Substitutions in a minibinder against malonate decarboxylase holo-[acyl-carrier-protein] synthase

The target is malonate decarboxylase holo-[acyl-carrier-protein] synthase from Burkholderia, or possibly one domain of it. Its binding site brings together helix, strand and loop residues, with aromatic and aliphatic side chains lying among charged ones.

Target sequence: LPALADVLAVAPDAWRATLRELDALGVRCGVRGRVFGSLAWQALTGERYLSASSDLDIVFPLPAAASLAALLDGLATLDARAPMRIDGELLRDDGAGVNWRELHARLPEVAVKTAIAVELMSADAFTGGAR

Starting minibinder, 78 residues: SEKRPVVTRERIEKLAEKNKKLKEFFSNEEFRYLFYNLPPPGVSLEELLEKMAKNLEKTDLPTPYSKEELREIVKELS

Co-folded model of the target and the binder:
């Protein structure tokens, strides 16, 4: 997946401050953000896929437990100010992902996506490394 | 009105069942993530791979695949 820092040149000018802030947030939390969706495909192919209504689709590795709240709160702050909707997931090392908004909202169960299935589990089960 | 997603999880899985080279190519988790999550609508897998291969000549963007590998996979899809 393309890194946030690597897609600045192909992103809309209005997005660049947000992209830089997202990468800086990740660095403070010990992780590096990457993109998928239209911006990633634009970077990979050189073709234009973004529209005026496109989301920014990002993924972050699940950070250390001490940094999780800071990452989620930072995402919410940037999303509120951004010129686009920030959508995306936190990924475990095994490839399982959860939408960042579900973790931020502290839902009793979150939808965990894997390569083959979607499962409901508690946020603690997701972040605890598949207990 | 006739444009539907050409790149789908179902199609990728069917192609991987039929061809060992494609199965190995699609086994990369980042590749599967890109193609299973928000692939461009109305663009074939072959077209996407060809465009990526051509773009790699112009950029130093890190990818998990070489230009030669992408070309080989496009041939397997034909």
């Amino acid at each position: 997946l393309p890194a946030l820092a690597d897609v600045l040149a192909v992103a809309p000018d209005a997005w660049r401050a947000t992209l830089r802030e997202l990468d800086a947030l990740g660095v403070r939390c010990g992780v590096r953000g990457r993109v998928f969706g239209s911006l990633a495909w634009q970077a990979l192919t050189g073709e234009r896929y973004l529209s005026a209504s496109s989301d920014l689709d990002i993924v972050f590795p699940l950070p250390a437990a001490a940094s999780l709240a800071a990452l989620l709160d930072g995402l919410a702050t940037l999303d509120a100010r951004a010129p686009m909707r920030i959508d995306g997931e936190l990924l475990r090392d095994d490839g399982a992902g959860v939408n960042w908004r579900e973790l931020h909202a502290r839902l009793p169960e979150v939808a965990v996506k894997t390569a083959i299935a979607v499962e409901l589990m508690s946020a603690d089960a997701f972040t605890g490394g598949a207990r | 009105s006739e444009k539907r997603p050409v790149v789908t999880r179902e199609r990728i899985e069917k192609l991987a069942e039929k061809n060992k080279k494609l199965k190995e190519f699609f086994s990369n988790e980042e590749f599967r993530y890109l193609f299973y999550n928000l692939p461009p609508p109305g663009v074939s897998l072959e077209e996407l791979l060809e465009k990526m291969a051509k773009n790699l000549e112009k950029t130093d963007l890190p990818t998990p695949y070489s230009k030669e590998e992408l070309r080989e996979i496009v041939k397997e899809l034909s």

All the structures and binding effects described here come from computation, not from measurements at the bench.

In the starting model, the binder's third helix and the following loop lie across target L1, F36 and W41, while its fourth helix meets target W41, L44, T45 and E47. Each candidate is made from, and compared with, the parent sequence, meaning the best design up to that point.

The binder with R32W is predicted to underperform the parent sequence. Binder R32, in the third helix, only grazes target A115, and the tryptophan candidate cannot be placed reliably on the target, so the contacts leave the loss unexplained.

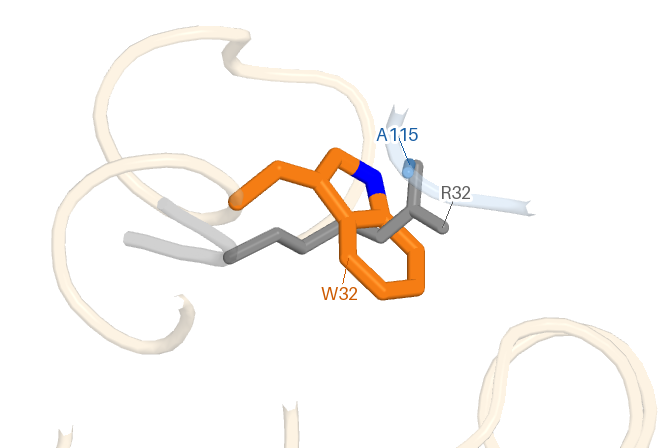
R32W beside target A115, with the old side chain in gray, the new one in orange and the target in blue. Each close-up shows one of several predicted models, with close polar atoms joined by dashes; the text follows the consensus of the predictions, so the two can differ.

Set against the parent sequence, the L34Y candidate binds far more weakly in the prediction. Binder L34 projects from the third helix into a hydrophobic patch formed by target L1, F36, W41 and L44. There is no trustworthy model of the complex with tyrosine, but a larger ring tipped with a hydroxyl may fit that patch poorly.

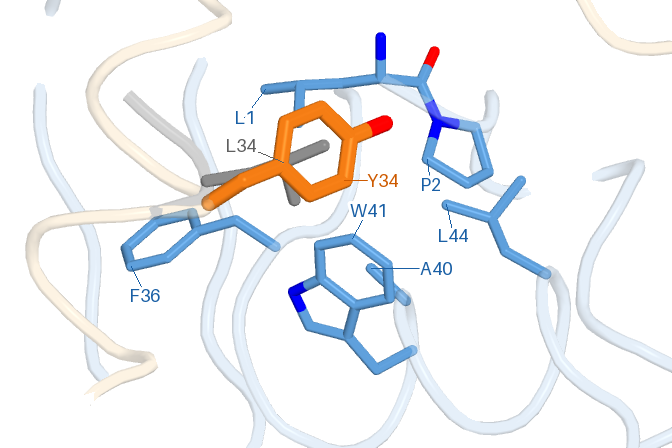
L34Y among target L1, P2, F36, A40, W41 and L44.

For the L34D candidate, predicted binding deteriorates sharply. Again the binder has no dependable placement. Aspartate would put a charge where leucine meets nonpolar target side chains, and the likely cost is stripping water from a carboxylate with little to compensate.

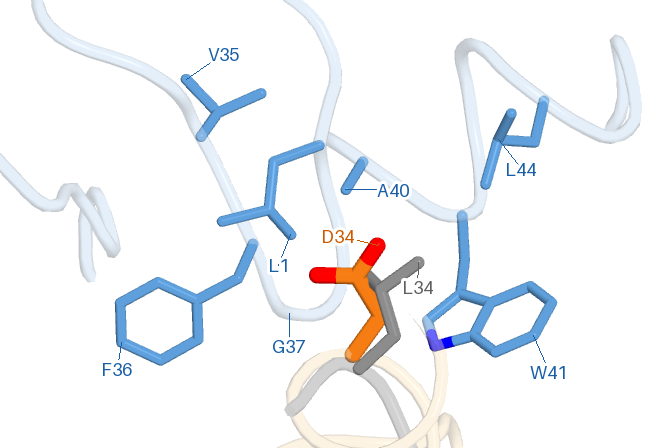
L34D with target L1, F36, W41, L44 and their neighbors.

L38N appears beneficial to computed binding. Binder L38, in the loop after the third helix, rests against target F36, G37 and D57. Asparagine stays against F36 and G37 but hydrogen-bonds to D57, and its backbone hydrogen-bonds to target W41. An amide is plausibly a better neighbor for a carboxylate than leucine is. Elsewhere, binder Y33 now reaches target V59, and binder P62 reaches target D6. L38N is carried forward.

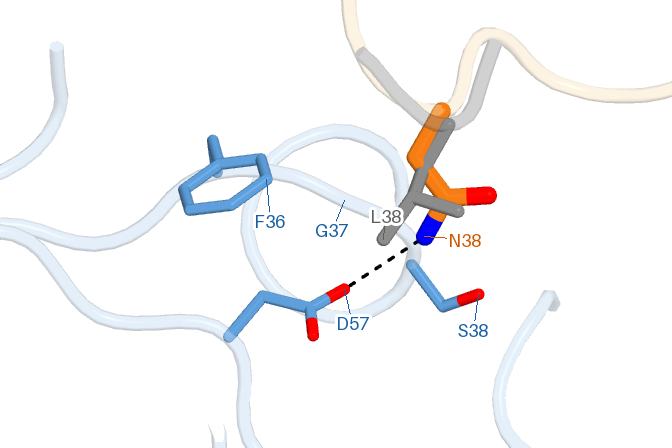
L38N with target F36, G37, S38 and D57.

The binder with D60G is expected to fall short of this new parent sequence. Neither residue at this loop position holds a lasting contact with the target, but the recently gained packing of binder Y33 and P62 disappears. Glycine may loosen the loop and so act indirectly.

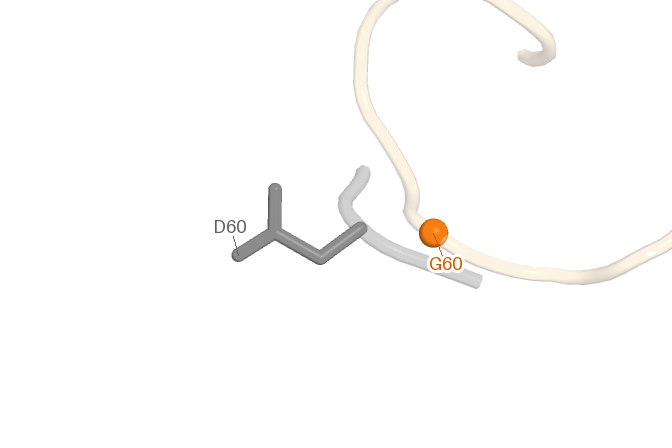
D60G, with no target residue near enough to draw.

Compared with the parent sequence, P39K+L61R is modelled as a much weaker binder. Both positions are in binder loops. Proline and lysine at 39 alike just brush target W41, whereas L61 lies against target D6, A43 and L44, and arginine keeps none of that. Binder L34 and N37 also come away from target F36, although binder R32 gains a salt bridge to target E89. Losing the leucine is the more obvious suspect, but the substitutions are not separated.

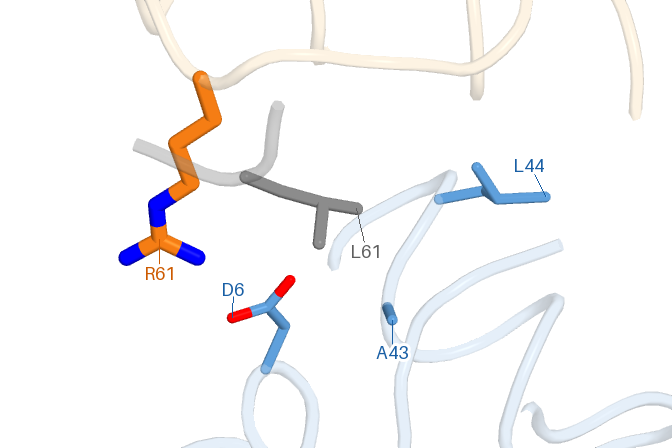
L61R with target D6, A43 and L44.

For the E30A candidate, binding is predicted to deteriorate greatly. Binder E30, in the third helix, hydrogen-bonds to the backbone of target L1 and forms a salt bridge with target R34. Alanine can do neither and simply leans on L1. Contacts shift elsewhere too, with binder L34 leaving target F36 and binder L61 leaving target L44, which suggests that the glutamate helps hold the binder in register.

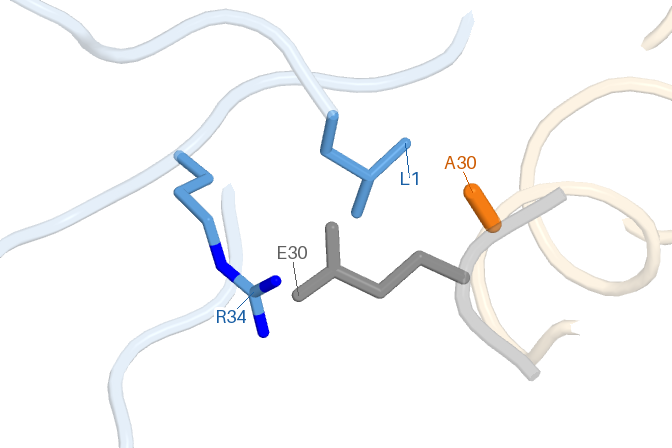
E30A with target L1 and R34.

Y65L appears strongly detrimental to modelled binding. Binder Y65, a loop residue, makes only glancing contact with target L44, and leucine makes no persistent contact. That seems too little to explain so large a loss. Binder Y33 also parts from target L1, and binder P62 from target D6, so the tyrosine may support the binder's own shape.

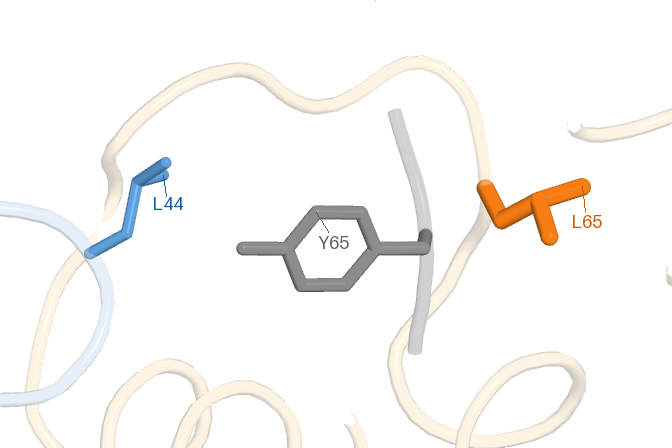
Y65L beside target L44.

The binder with P40R+Y65H underperforms the parent sequence by a wide predicted margin. Binder P40 sits in a loop against target W41 and Y49. Arginine keeps Y49, adds a salt bridge to target E47 and hydrogen-bonds to the backbone of target R48, but gives up W41. Binder H65 loses the light touch on target L44, and binder N38 loses its hydrogen bond to target D57. Either substitution could be responsible, and the new polar contacts evidently do not rescue the pair.

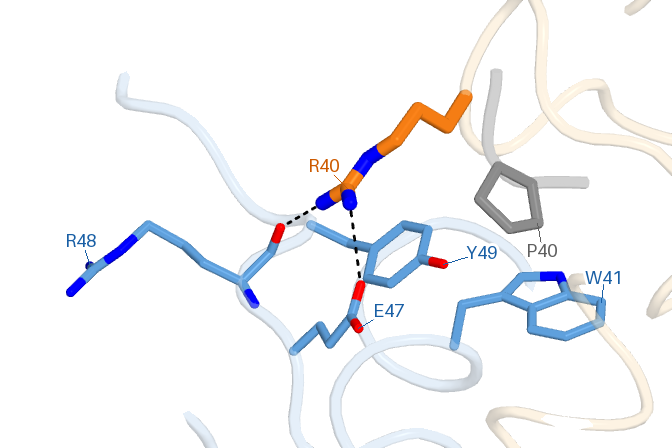
P40R with target W41, E47, R48 and Y49.

Next to the parent sequence, the E30F candidate is computed to bind far more weakly. Phenylalanine lies against target L1 and L44, replacing the glutamate's hydrogen bond and salt bridge. As with alanine, nonpolar contact seems a poor exchange for polar bonding here, even with a much larger side chain.

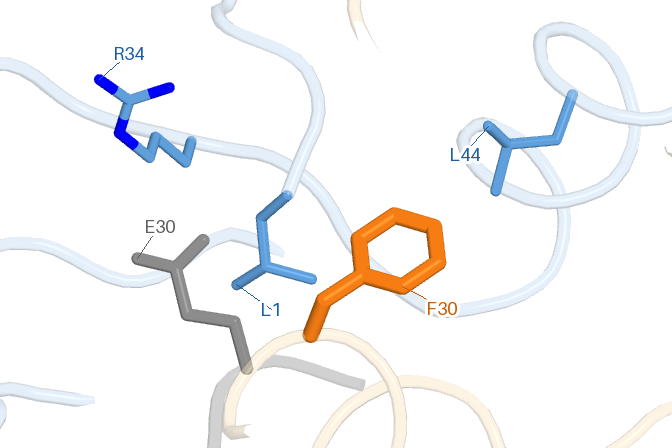
E30F with target L1, R34 and L44.

For the E30Q candidate, predicted binding persists essentially unchanged. Glutamine loses the salt bridge to target R34 but retains the hydrogen bond to the backbone of target L1. Taken with alanine and phenylalanine, this points to the hydrogen bond as more important than the charge. The parent sequence keeps E30.

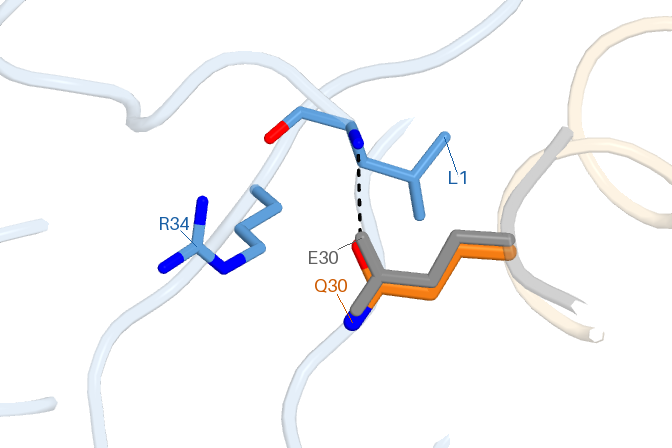
E30Q with target L1 and R34.

L34W+P39K appears highly detrimental in the prediction. The candidate has no reliable bound arrangement, so its contacts cannot be read. Binder P39 scarcely meets target W41, while tryptophan may be too bulky for the hydrophobic patch that binder L34 occupies. Still, P39K has not been tried alone and may share the blame.

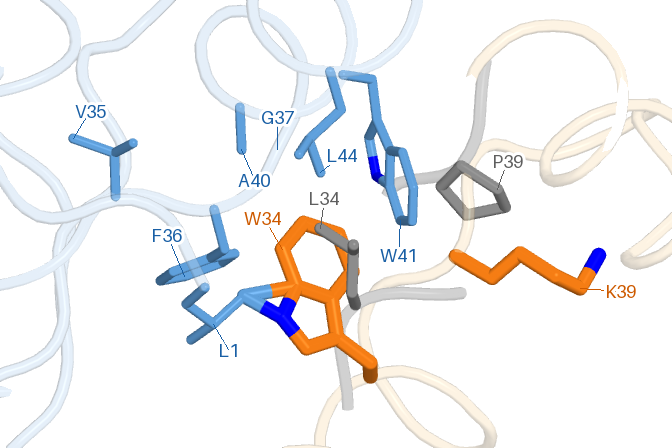
L34W+P39K with target L1, F36, W41, L44 and their neighbors.

The binder with L34G is predicted to underperform the parent sequence. Glycine reduces the leucine's packing to a faint touch on target L1 and W41. The loss is milder than with tyrosine or aspartate, so leaving this patch empty may cost less than filling it with an ill-suited group.

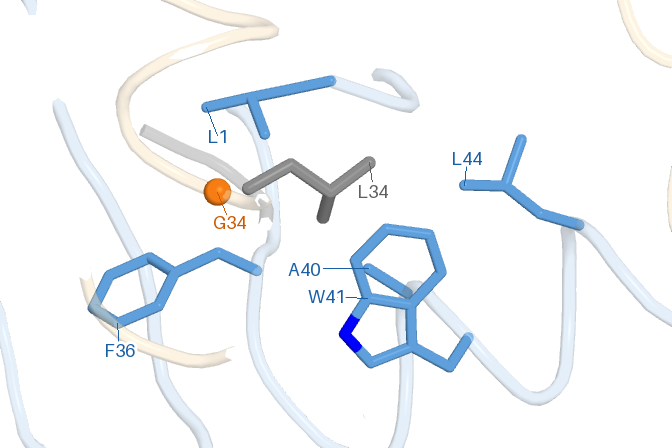
L34G among target L1, F36, A40, W41 and L44.

Against the parent sequence, the V43I candidate is modelled as binding tighter. Valine and isoleucine at this binder loop position both just skim target Y49, and elsewhere binder M52 loses contact with target L44. The extra methyl group might improve local packing, but the contacts do not account for the gain. V43I joins L38N in the parent sequence.

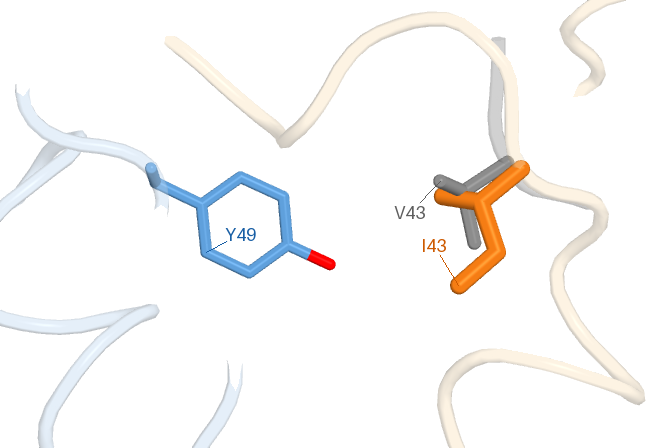
V43I beside target Y49.

For the L61T candidate, binding is expected to deteriorate severely. Where binder L61 nestles against target D6, A43 and L44, the shorter, more polar threonine hardly reaches D6 and A43 and misses L44. Binder M52 regains target L44, without making up the difference. This single substitution argues that position 61 needs leucine's nonpolar reach.

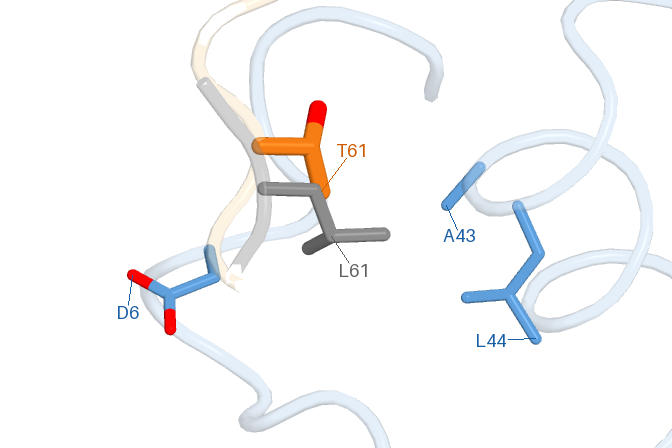
L61T with target D6, A43 and L44.

R4E+F31M appears beneficial to predicted binding. Binder position 4 lies in the N-terminal loop and position 31 in the third helix, and neither steadily engages the target before or after. A change in overall charge or internal packing is conceivable, but the contacts offer no explanation, and neither substitution can be credited alone. Both are carried forward.

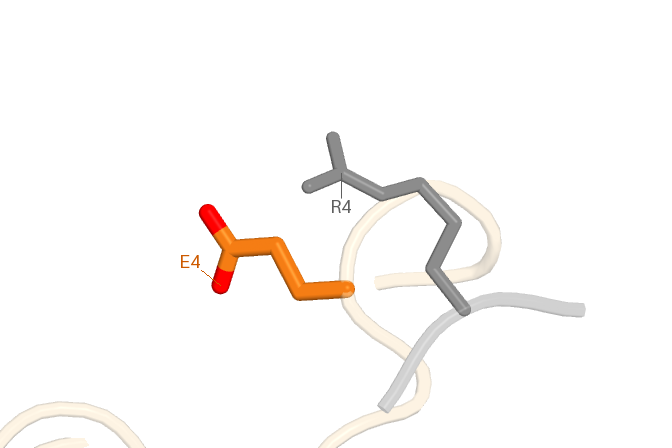
R4E, with the old binder laid onto the new pose and no target residue near enough to draw.

The binder with K14E+L77I roughly matches the parent sequence in computed binding. These positions, in the binder's first and fifth helices, have no sustained target contact in either version, which is consistent with a neutral result. Neither substitution is kept.

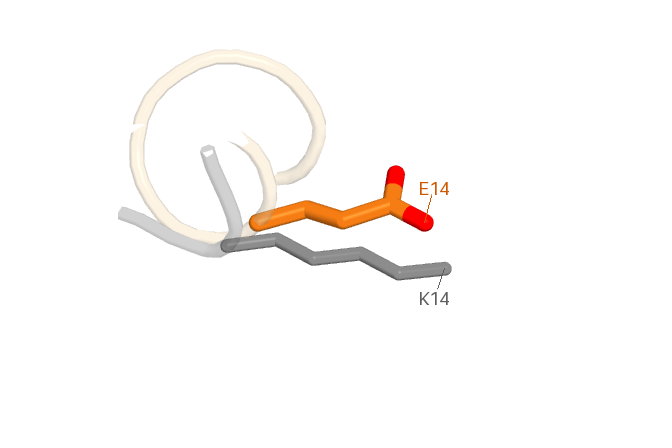
K14E, with no target residue near enough to draw.

The best design overall is therefore R4E+F31M+L38N+V43I. It is predicted to bind far better than the starting design, and its interface is modelled with confidence.

Final sequence: SEKEPVVTRERIEKLAEKNKKLKEFFSNEEMRYLFYNNPPPGISLEELLEKMAKNLEKTDLPTPYSKEELREIVKELS

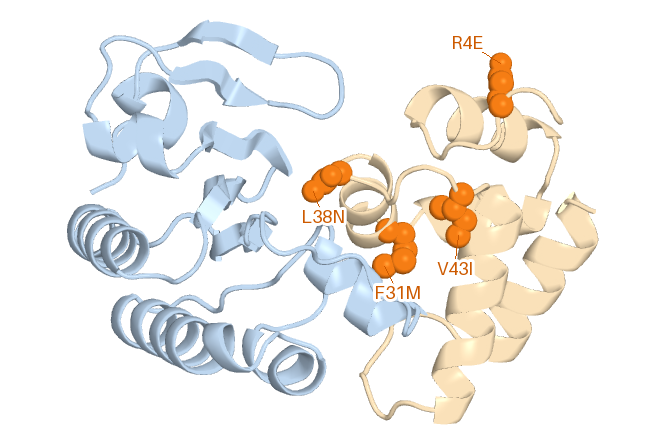
The final complex, with the target in pale blue, the binder in pale orange and the side chains that differ from the start as orange spheres.

For this target, the predictions favor well-fitted hydrophobic side chains flanked by hydrogen bonds. Leucine is preferred at binder 34, against target L1, F36, W41 and L44, and at binder 61, against target D6, A43 and L44. Binder 30 does best with glutamate or glutamine, which can bond to the backbone of target L1, and binder 38 does better with asparagine than leucine beside target D57. Binder Y33, F35, N37, P40, L48, K51, M52 and N55 supply much of the remaining modelled interface, though none is varied alone. At the edge of the interface and beyond it, the predictions favor isoleucine at binder 43, the R4E+F31M pair, and keeping binder R32, D60 and Y65. They disfavor an aromatic ring, an acid or glycine at binder 34, nonpolar replacements at 30, a short polar residue at 61, and the combinations P39K+L61R and P40R+Y65H, despite the new salt bridges these make.